# Minibinder design against a DUF4351 domain-containing protein

The target is a DUF4351 domain-containing protein from Clostridia.

Target sequence: METACQMNNCFSKCFKEKLLNTELGFLIKQEGVKEGIKEAILILLLKKADTLPDDIYNSIMNQENQSTLMEWVRLVSETQNMEQIRKVINGK

Starting binder sequence: MTEEQRKEIINIIAEWTGEMPEYVVDNFRRDLGVEGDSDEDVLILAYGYSTGFSPYAYSRIKKILEEM

Backbone model:
């Protein structure tokens, strides 16, 4: 008896599940999550301020470390002082 | 964000996670450690995470956020 994964629709679904469970699927998720977190941080900052300085924007977009981005999420959530946020994000 | 937009985003996330809609915001708030954030801000963060897991959810939520 063939499994449901042998049908055209089932095959495509099983392939996607295998991709998500492989090392490649993990890497794809990490890249997408980093970009999504950056976008979310920018949206949250624009809600706090009328404008976003270019230096903060560039620092966020150039950050490649997911753990650092997550720390910045918590910073933005806990702090309303834009200058303090700017120092941390730009301070390397 | 309107209440209708918030409910639509919650339902999209629940559809992809398999969670009950009532728990979506609380689960993300706990998992992200952002206990002080508004429901709207929590959903914006959940949107950011969806980009890595579901292109379908990302696209639908992005369209809603662009209407804000």
């Amino acid at each position: 008896m063939e499994t449901a994964c042998q049908m055209n629709n089932c095959f495509s679904k099983c392939f996607k599940e295998k991709l998500l469970n492989t090392e490649l699927g993990f890497l794809i998720k990490q890249e997408g999550v980093k970009e999504g977190i950056k976008e979310a941080i920018l949206i949250l900052l624009l809600k706090k301020a009328d404008t976003l300085p270019d230096d903060i924007y560039n620092s966020i977009m150039n950050q490649e470390n997911q753990s650092t981005l997550m720390e910045w999420v918590r910073l933005v959530s806990e702090t309303q002082n834009m200058e303090q946020i700017r120092k941390v994000i730009n301070g390397k | 964000m309107t209440e209708e937009q918030r409910k639509e985003i919650i339902n999209i996330i629940a559809e992809w996670t398999g969670e009950m809609p009532e728990y979506v915001v609380d689960n993300f708030r706990r998992d992200l450690g952002v206990e002080g954030d508004s429901d709207e801000d929590v959903l914006i963060l959940a949107y950011g995470y969806s980009t890595g897991f579901s292109p379908y959810a990302y696209s639908r939520i992005k369209k809603i956020l662009e209407e804000m």

All structures and outcomes described here are predictions from a structural model, plausible but not verified by measurement.

## The hydrophobic face of binder helix 3

Step 1 applies Y49G to the starting design, which serves as the current lead. Binder Y49, in helix 3, rests against target V33, I37 and M70. Predicted binding verdict for Y49G: worsened. The model cannot place this variant on the target with confidence. Glycine removes the ring that covers this hydrophobic patch and is also a poor helix former, so either effect could be responsible.

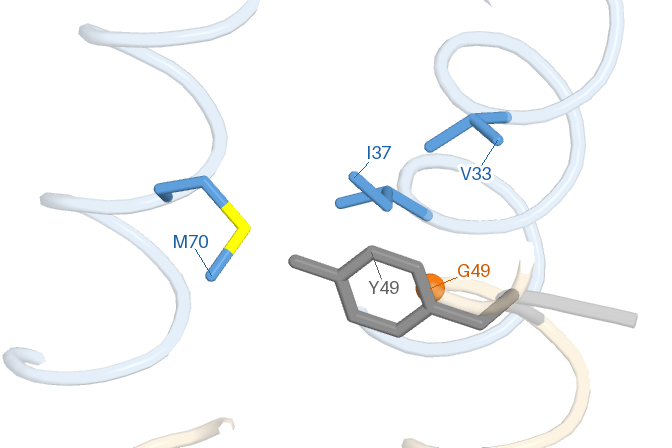
Y49G laid onto the earlier pose beside target V33, I37 and M70, with the old side chain gray, the new residue orange and target residues blue. In every panel, a dashed line is a polar contact in that particular model; some don't hold up in repeat predictions, and the text doesn't count them.

Step 2 is F53Y, further along helix 3, where the phenylalanine lies against target K29. Incorporating F53Y is expected to leave affinity about the same, and the change is not kept. The binder shifts, Y53 meets target V33 instead, and binder K62 gains a salt bridge to target E39. The added hydroxyl seems to be tolerated, but the rearranged contacts bring no net benefit.

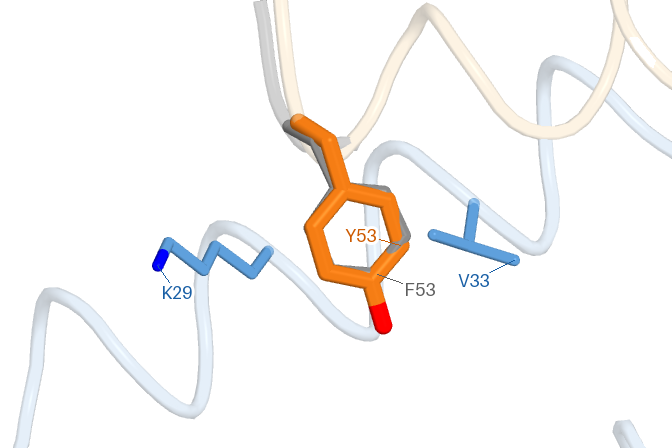
F53Y in the binder, with target K29 and V33.

Step 3, L45F, replaces a helix 3 leucine that contacts target L44 and V73. Our calculations indicate that L45F disfavors complex formation relative to the current lead. No reliable bound arrangement emerges. A rigid aromatic ring is probably too bulky for the space that leucine fills, even though both side chains are hydrophobic.

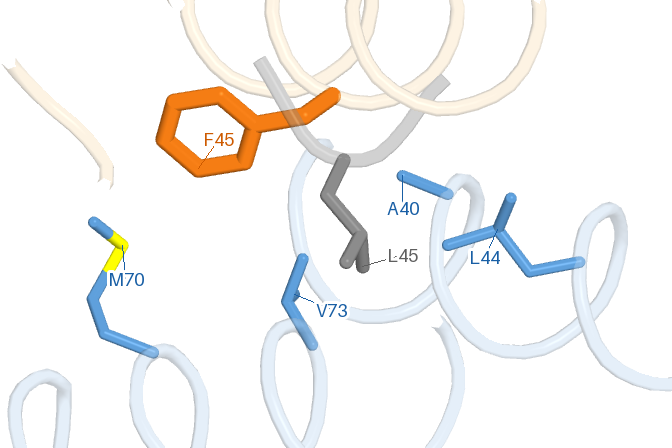
L45F in the binder, with target A40, L44, M70 and V73.

Step 4 is Y47R. Binder Y47, also in helix 3, lies against target E39 and hydrogen bonds to it. According to the prediction, the Y47R variant binds far worse than the current lead. Its placement on the target is uncertain. Arginine could in principle pair with glutamate, but a flexible charged chain apparently cannot replace a ring that offers both a flat packing surface and a firmly positioned hydroxyl.

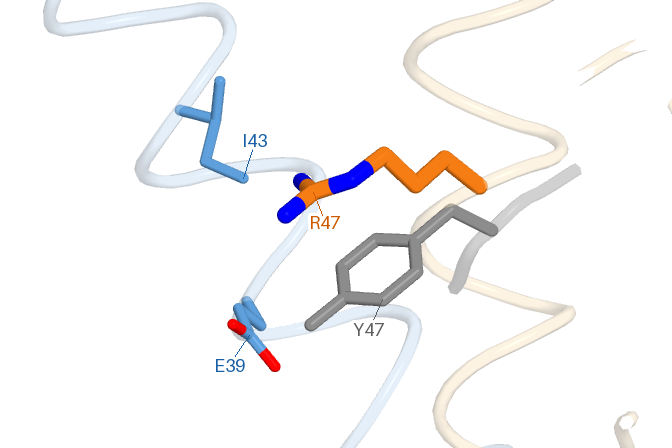
Y47R laid onto the earlier pose, with target E39 and I43.

Step 5, G48A, adds a methyl group to helix 3 where the binder only grazes target G32, V33, G36, I37 and A40. Computed binding verdict for G48A: worsened. The model settles on no dependable complex. Alanine usually stabilizes a helix relative to glycine, so the likelier problem is space: the chains approach closely here, and a methyl may hold them apart.

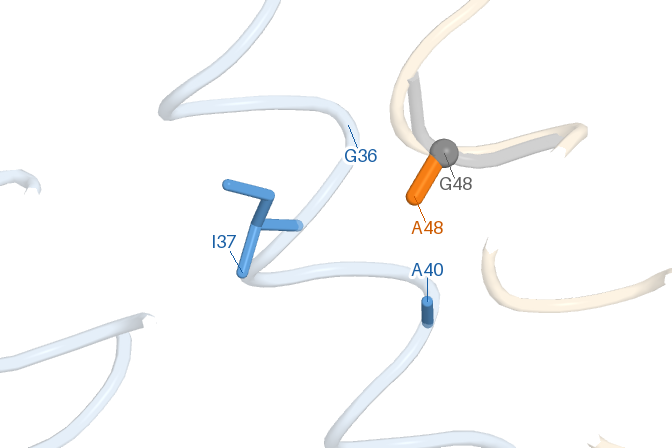
G48A laid onto the earlier pose, with target G36, I37 and A40.

Step 6 is I44K. Binder I44, in helix 3, nestles among target A40, I43 and L44. Incorporating I44K is predicted to reduce affinity sharply. The variant has no trustworthy docking from which to read contacts. Lysine would bring a charge into a nonpolar patch, and the cost of stripping water from that charge is a likely explanation.

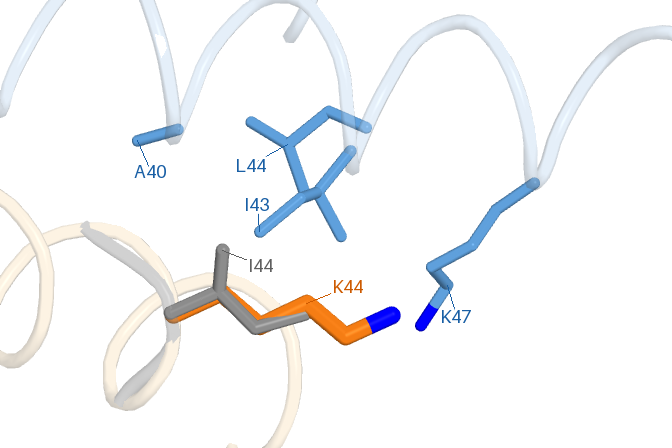
I44K laid onto the earlier pose, with target A40, I43, L44 and K47.

Step 7, G48S, returns to the binder glycine that skims the target helix from G32 to A40. Our calculations indicate that G48S disfavors complex formation. The binding geometry is again unresolved. Serine is small and can hydrogen bond, yet it loses ground as alanine does, which suggests that the difficulty is having a side chain here at all.

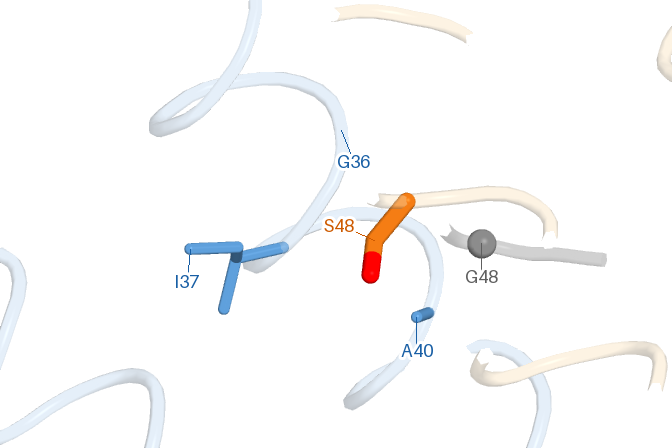
G48S in the binder, with target G36, I37 and A40.

Step 8, Y47K, puts lysine in place of the binder tyrosine that leans on target E39 and hydrogen bonds to it. The prediction has the Y47K variant binding far worse than the current lead. No convincing complex is found. With arginine and lysine faring alike, a positive charge near E39 seems a poor substitute for tyrosine's shape at this position.

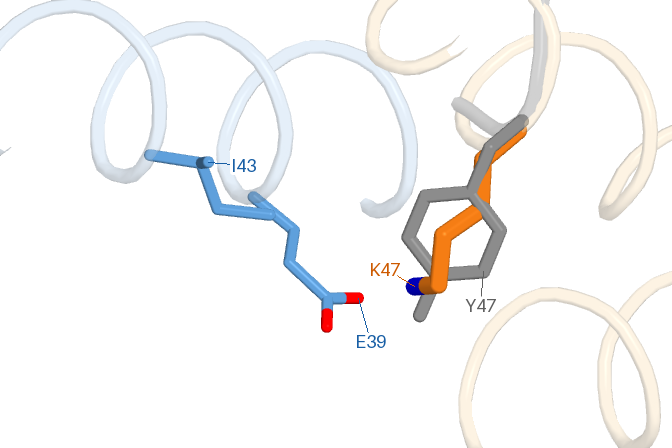
Y47K laid onto the earlier pose, with target E39 and I43.

Step 9, I44L, exchanges the binder isoleucine that sits against target A40, I43 and L44 for its isomer. Modelled binding verdict for I44L: greatly worsened. The model offers no firm placement, so contacts cannot explain the size of the loss. Leucine keeps the volume and hydrophobicity but branches one carbon further from the backbone, which suggests that this patch is sensitive to exact shape.

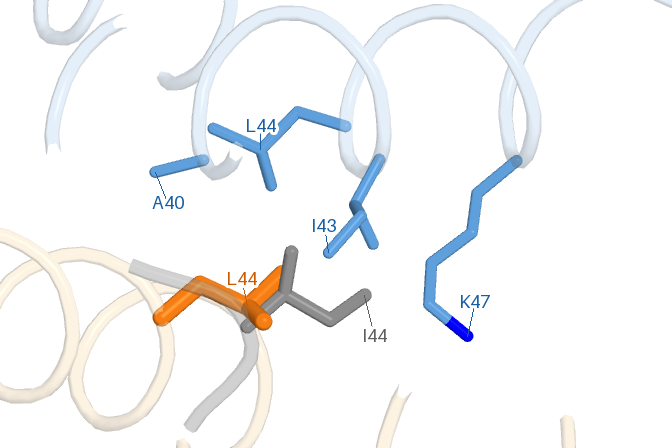
I44L in the binder, with target A40, I43, L44 and K47.

## The edge near target R74 and S77

Step 10 is L32D, in binder helix 2, where the leucine makes only glancing contact with target R74. Incorporating L32D is expected to reduce affinity. The bound arrangement is uncertain, leaving no evidence for a salt bridge to R74. Aspartate is less suited to helices than leucine, and the change may disturb the binder's own structure.

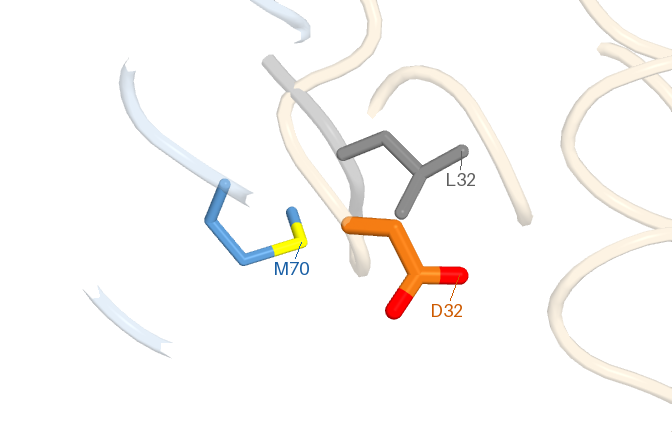
L32D laid onto the earlier pose, with target M70.

Step 11 is D37M, in the binder loop before helix 3. The aspartate touches target S77 and hydrogen bonds to it. Our calculations indicate that D37M strongly favors complex formation, and this variant becomes the current lead.

M37 lies against target V73 as well as S77, and the binder shifts. Binder D41 now contacts S77 and takes over hydrogen bonding to it, while binder L45 moves from target L44 to M70. The gain probably comes from covering hydrophobic V73 with a flexible nonpolar chain while S77 keeps a polar partner. Removing a negative charge near target E78 may also help.

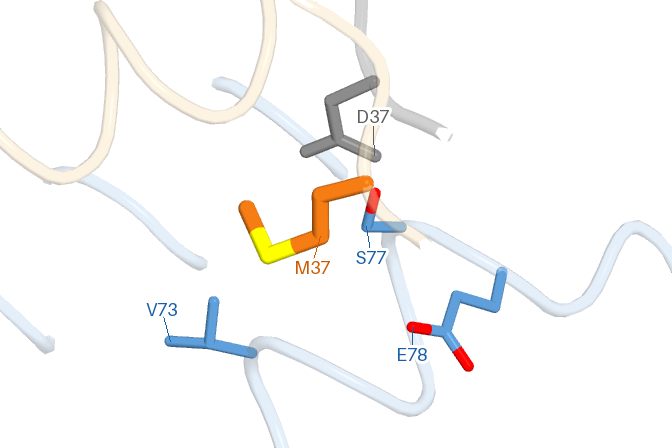
D37M in the binder, with target V73, S77 and E78.

## The central patch and its border

Step 12 applies I44K to the lead that now carries M37. Binder I44 still fits against target A40, I43 and L44. According to the prediction, this variant binds far worse than the current lead. As in step 6, the model cannot dock it reliably. The improved loop contact apparently does not compensate for a charge in this hydrophobic patch.

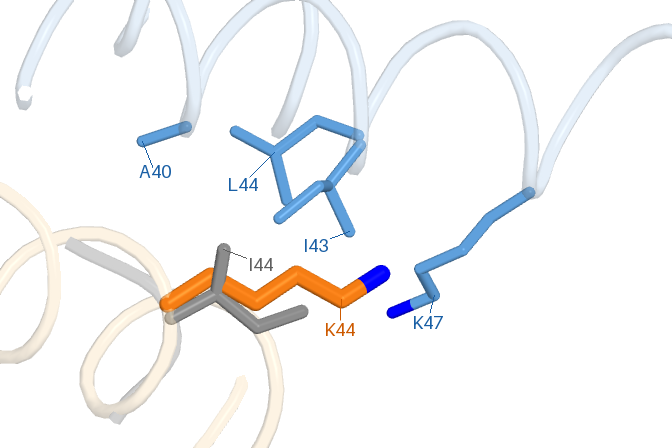
I44K overlaid on the earlier design's pose, with target A40, I43, L44 and K47.

Step 13 is L45Y, at the helix 3 leucine that now contacts target M70 and V73. Predicted binding verdict for L45Y: greatly worsened. Tyrosine keeps those neighbors and also reaches target I37, but the binder moves. Taken with L45F, this suggests that an aromatic ring is too large here and pushes the helix away from its preferred seat.

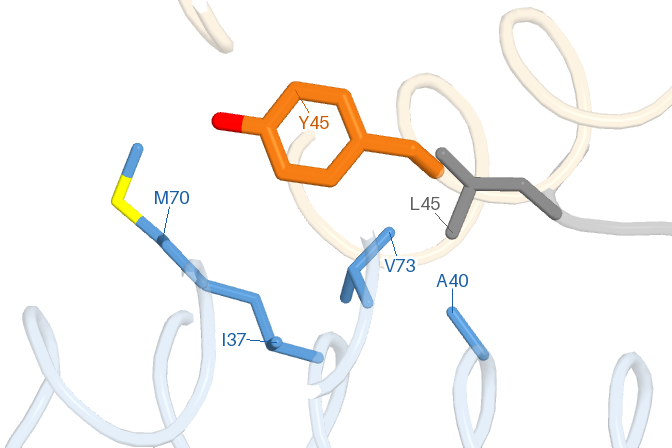
L45Y in the binder, with target I37, A40, M70 and V73.

Step 14, M37F, replaces the loop methionine that rests on target V73 and S77. Incorporating M37F is predicted to lower affinity. The ring touches those residues plus target R74 and E78, but the binder shifts and its D41 no longer packs against S77. Methionine can probably adapt to this surface in a way that a rigid ring cannot, so a wider footprint need not mean a better fit.

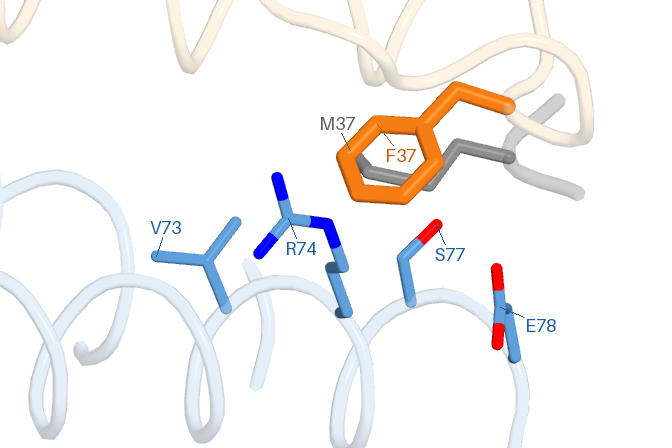
M37F in the binder, with target V73, R74, S77 and E78.

Step 15 makes G48A in the current lead, where the glycine lightly brushes target G36 and I37. Our calculations indicate that G48A disfavors complex formation in this background too. This time the contacts can be read: the methyl presses against target G36 and the binder is displaced. That supports the inference from steps 5 and 7 that glycine lets the helices sit close together.

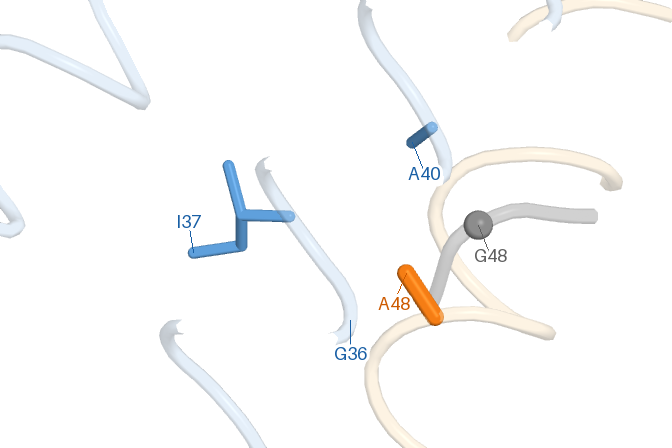
G48A in the binder, with target G36, I37 and A40.

Step 16 is L32W. In the current lead, this helix 2 leucine has a backbone hydrogen bond with target R74. According to the prediction, the L32W variant binds worse than the lead. Tryptophan retains that bond and adds no contact, while a salt bridge between binder K62 and target E39 is lost. The local contacts do not explain the result, though both this change and L32D could reflect a role for leucine in the binder's own packing.

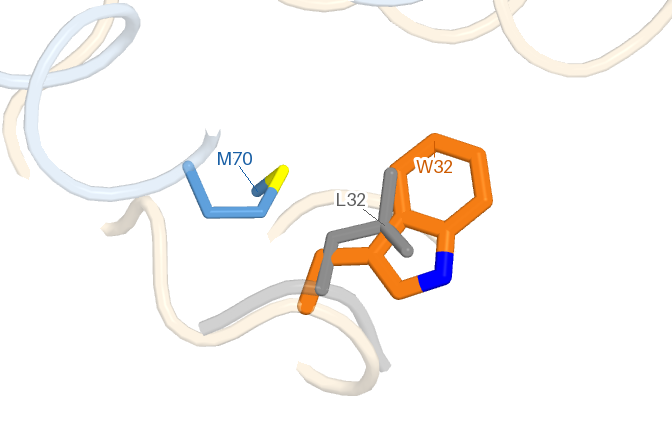
L32W with the old binder laid onto the new pose, alongside target M70.

## The acidic patch at target E35 and E39

Step 17 is T51K, in binder helix 3. The threonine hydrogen bonds to the backbone of target G32 and sits against G36. Computed binding verdict for T51K: greatly improved. The change is carried forward, making D37M/T51K the current lead.

K51 gives up the bond to G32 but stays against G36, runs alongside target E35, and forms salt bridges with E35 and E39. Lysine's length likely lets its hydrocarbon portion pack while its amino group reaches the carboxylates. The contrast with Y47K suggests that the value of a positive charge depends on where it sits and what it replaces.

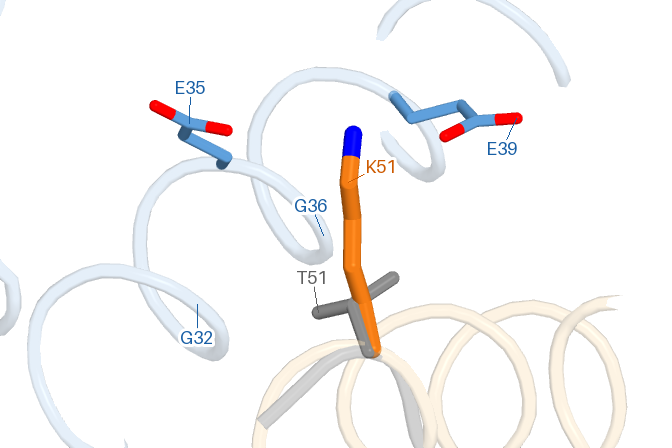
T51K with the old binder laid onto the new pose, alongside target G32, E35, G36 and E39.

Step 18 is Y58R, in binder helix 4, where the tyrosine lies against target E39 and hydrogen bonds to it. Incorporating Y58R is expected to reduce affinity greatly. R58 does form a salt bridge with E39, but the binder shifts: its Y49 loses contact with target M70, and its M68 meets target K47. The tyrosine ring may help hold the binder in position, and another positive charge may add little where binder K51 already pairs with E39.

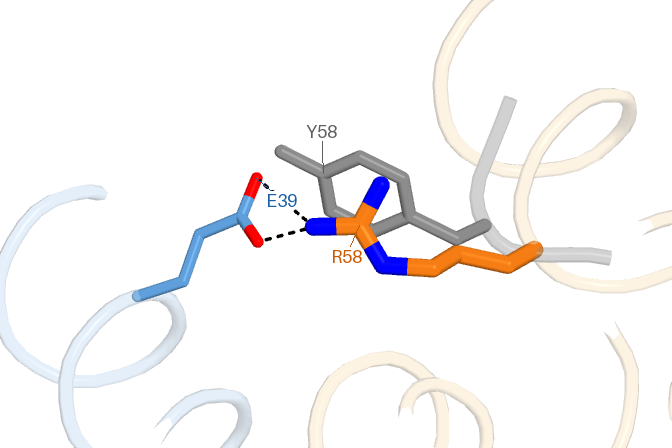
Y58R in the binder, with target E39.

## The binder's periphery

Step 19, E19K, reverses the charge of a binder loop residue that has no consistent contact with the target. Our calculations indicate that E19K is roughly neutral toward complex formation, and the current lead stands. Lysine finds no lasting partner either, so the position probably stays exposed to solvent, where its charge matters little.

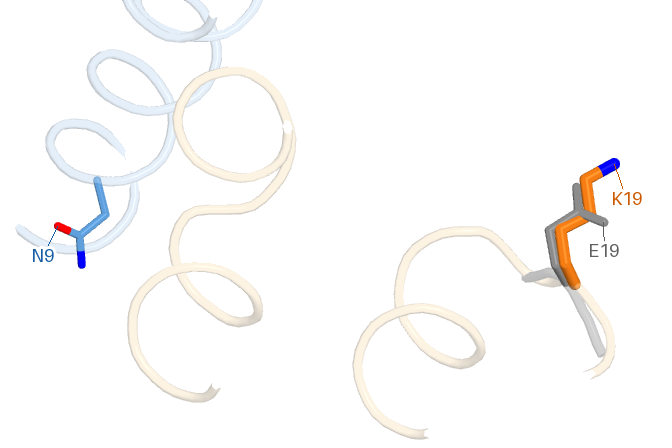
E19K in the binder, with target N9.

## The interface as a whole

The best design overall is D37M/T51K, which is predicted to bind far better than the starting design and has a confidently modelled interface.

Final binder sequence: MTEEQRKEIINIIAEWTGEMPEYVVDNFRRDLGVEGMSDEDVLILAYGYSKGFSPYAYSRIKKILEEM

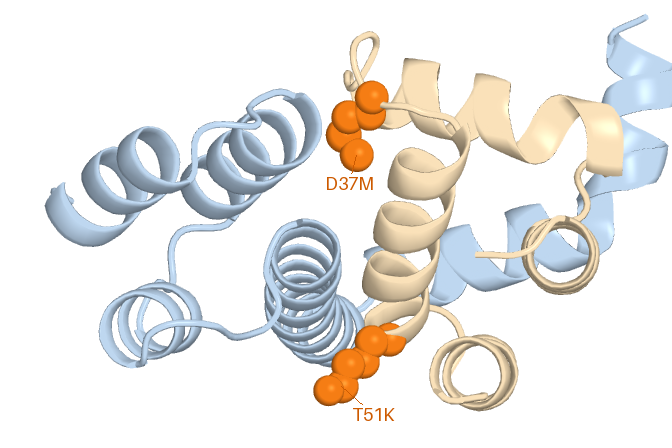
The whole final complex, with the target pale blue, the binder pale orange and the side chains changed by D37M/T51K as orange spheres.

The predictions favor a binder whose helix 3 presents a closely fitted hydrophobic face. That means isoleucine at binder position 44 against target A40, I43 and L44, leucine at 45 against target M70 and V73, and tyrosine at 49 over target V33, I37 and M70. Glycine is preferred at 48, probably because it leaves room for the target helix. Binder F53 covers target K29 and V33, and tyrosine there does about as well in the starting design.

Around this face, the model favors methionine at binder position 37 beside target V73 and S77, and lysine at 51 reaching target E35 and E39. It also prefers tyrosines at 47 and 58, each hydrogen bonding to target E39. Binder E40 and D41 form salt bridges with target K47, D41 hydrogen bonds to target S77, and binder G33 has a backbone hydrogen bond with target R74, although no step tests those positions.

The predictions argue against lysine or even leucine at binder position 44, aromatic rings at 45, phenylalanine or aspartate at 37, even small side chains at 48, glycine at 49, and aspartate or tryptophan at 32. They also disfavor trading the tyrosines at 47 and 58 for basic residues: of the positions tried around the target's acidic patch, only 51 is predicted to benefit from a positive charge.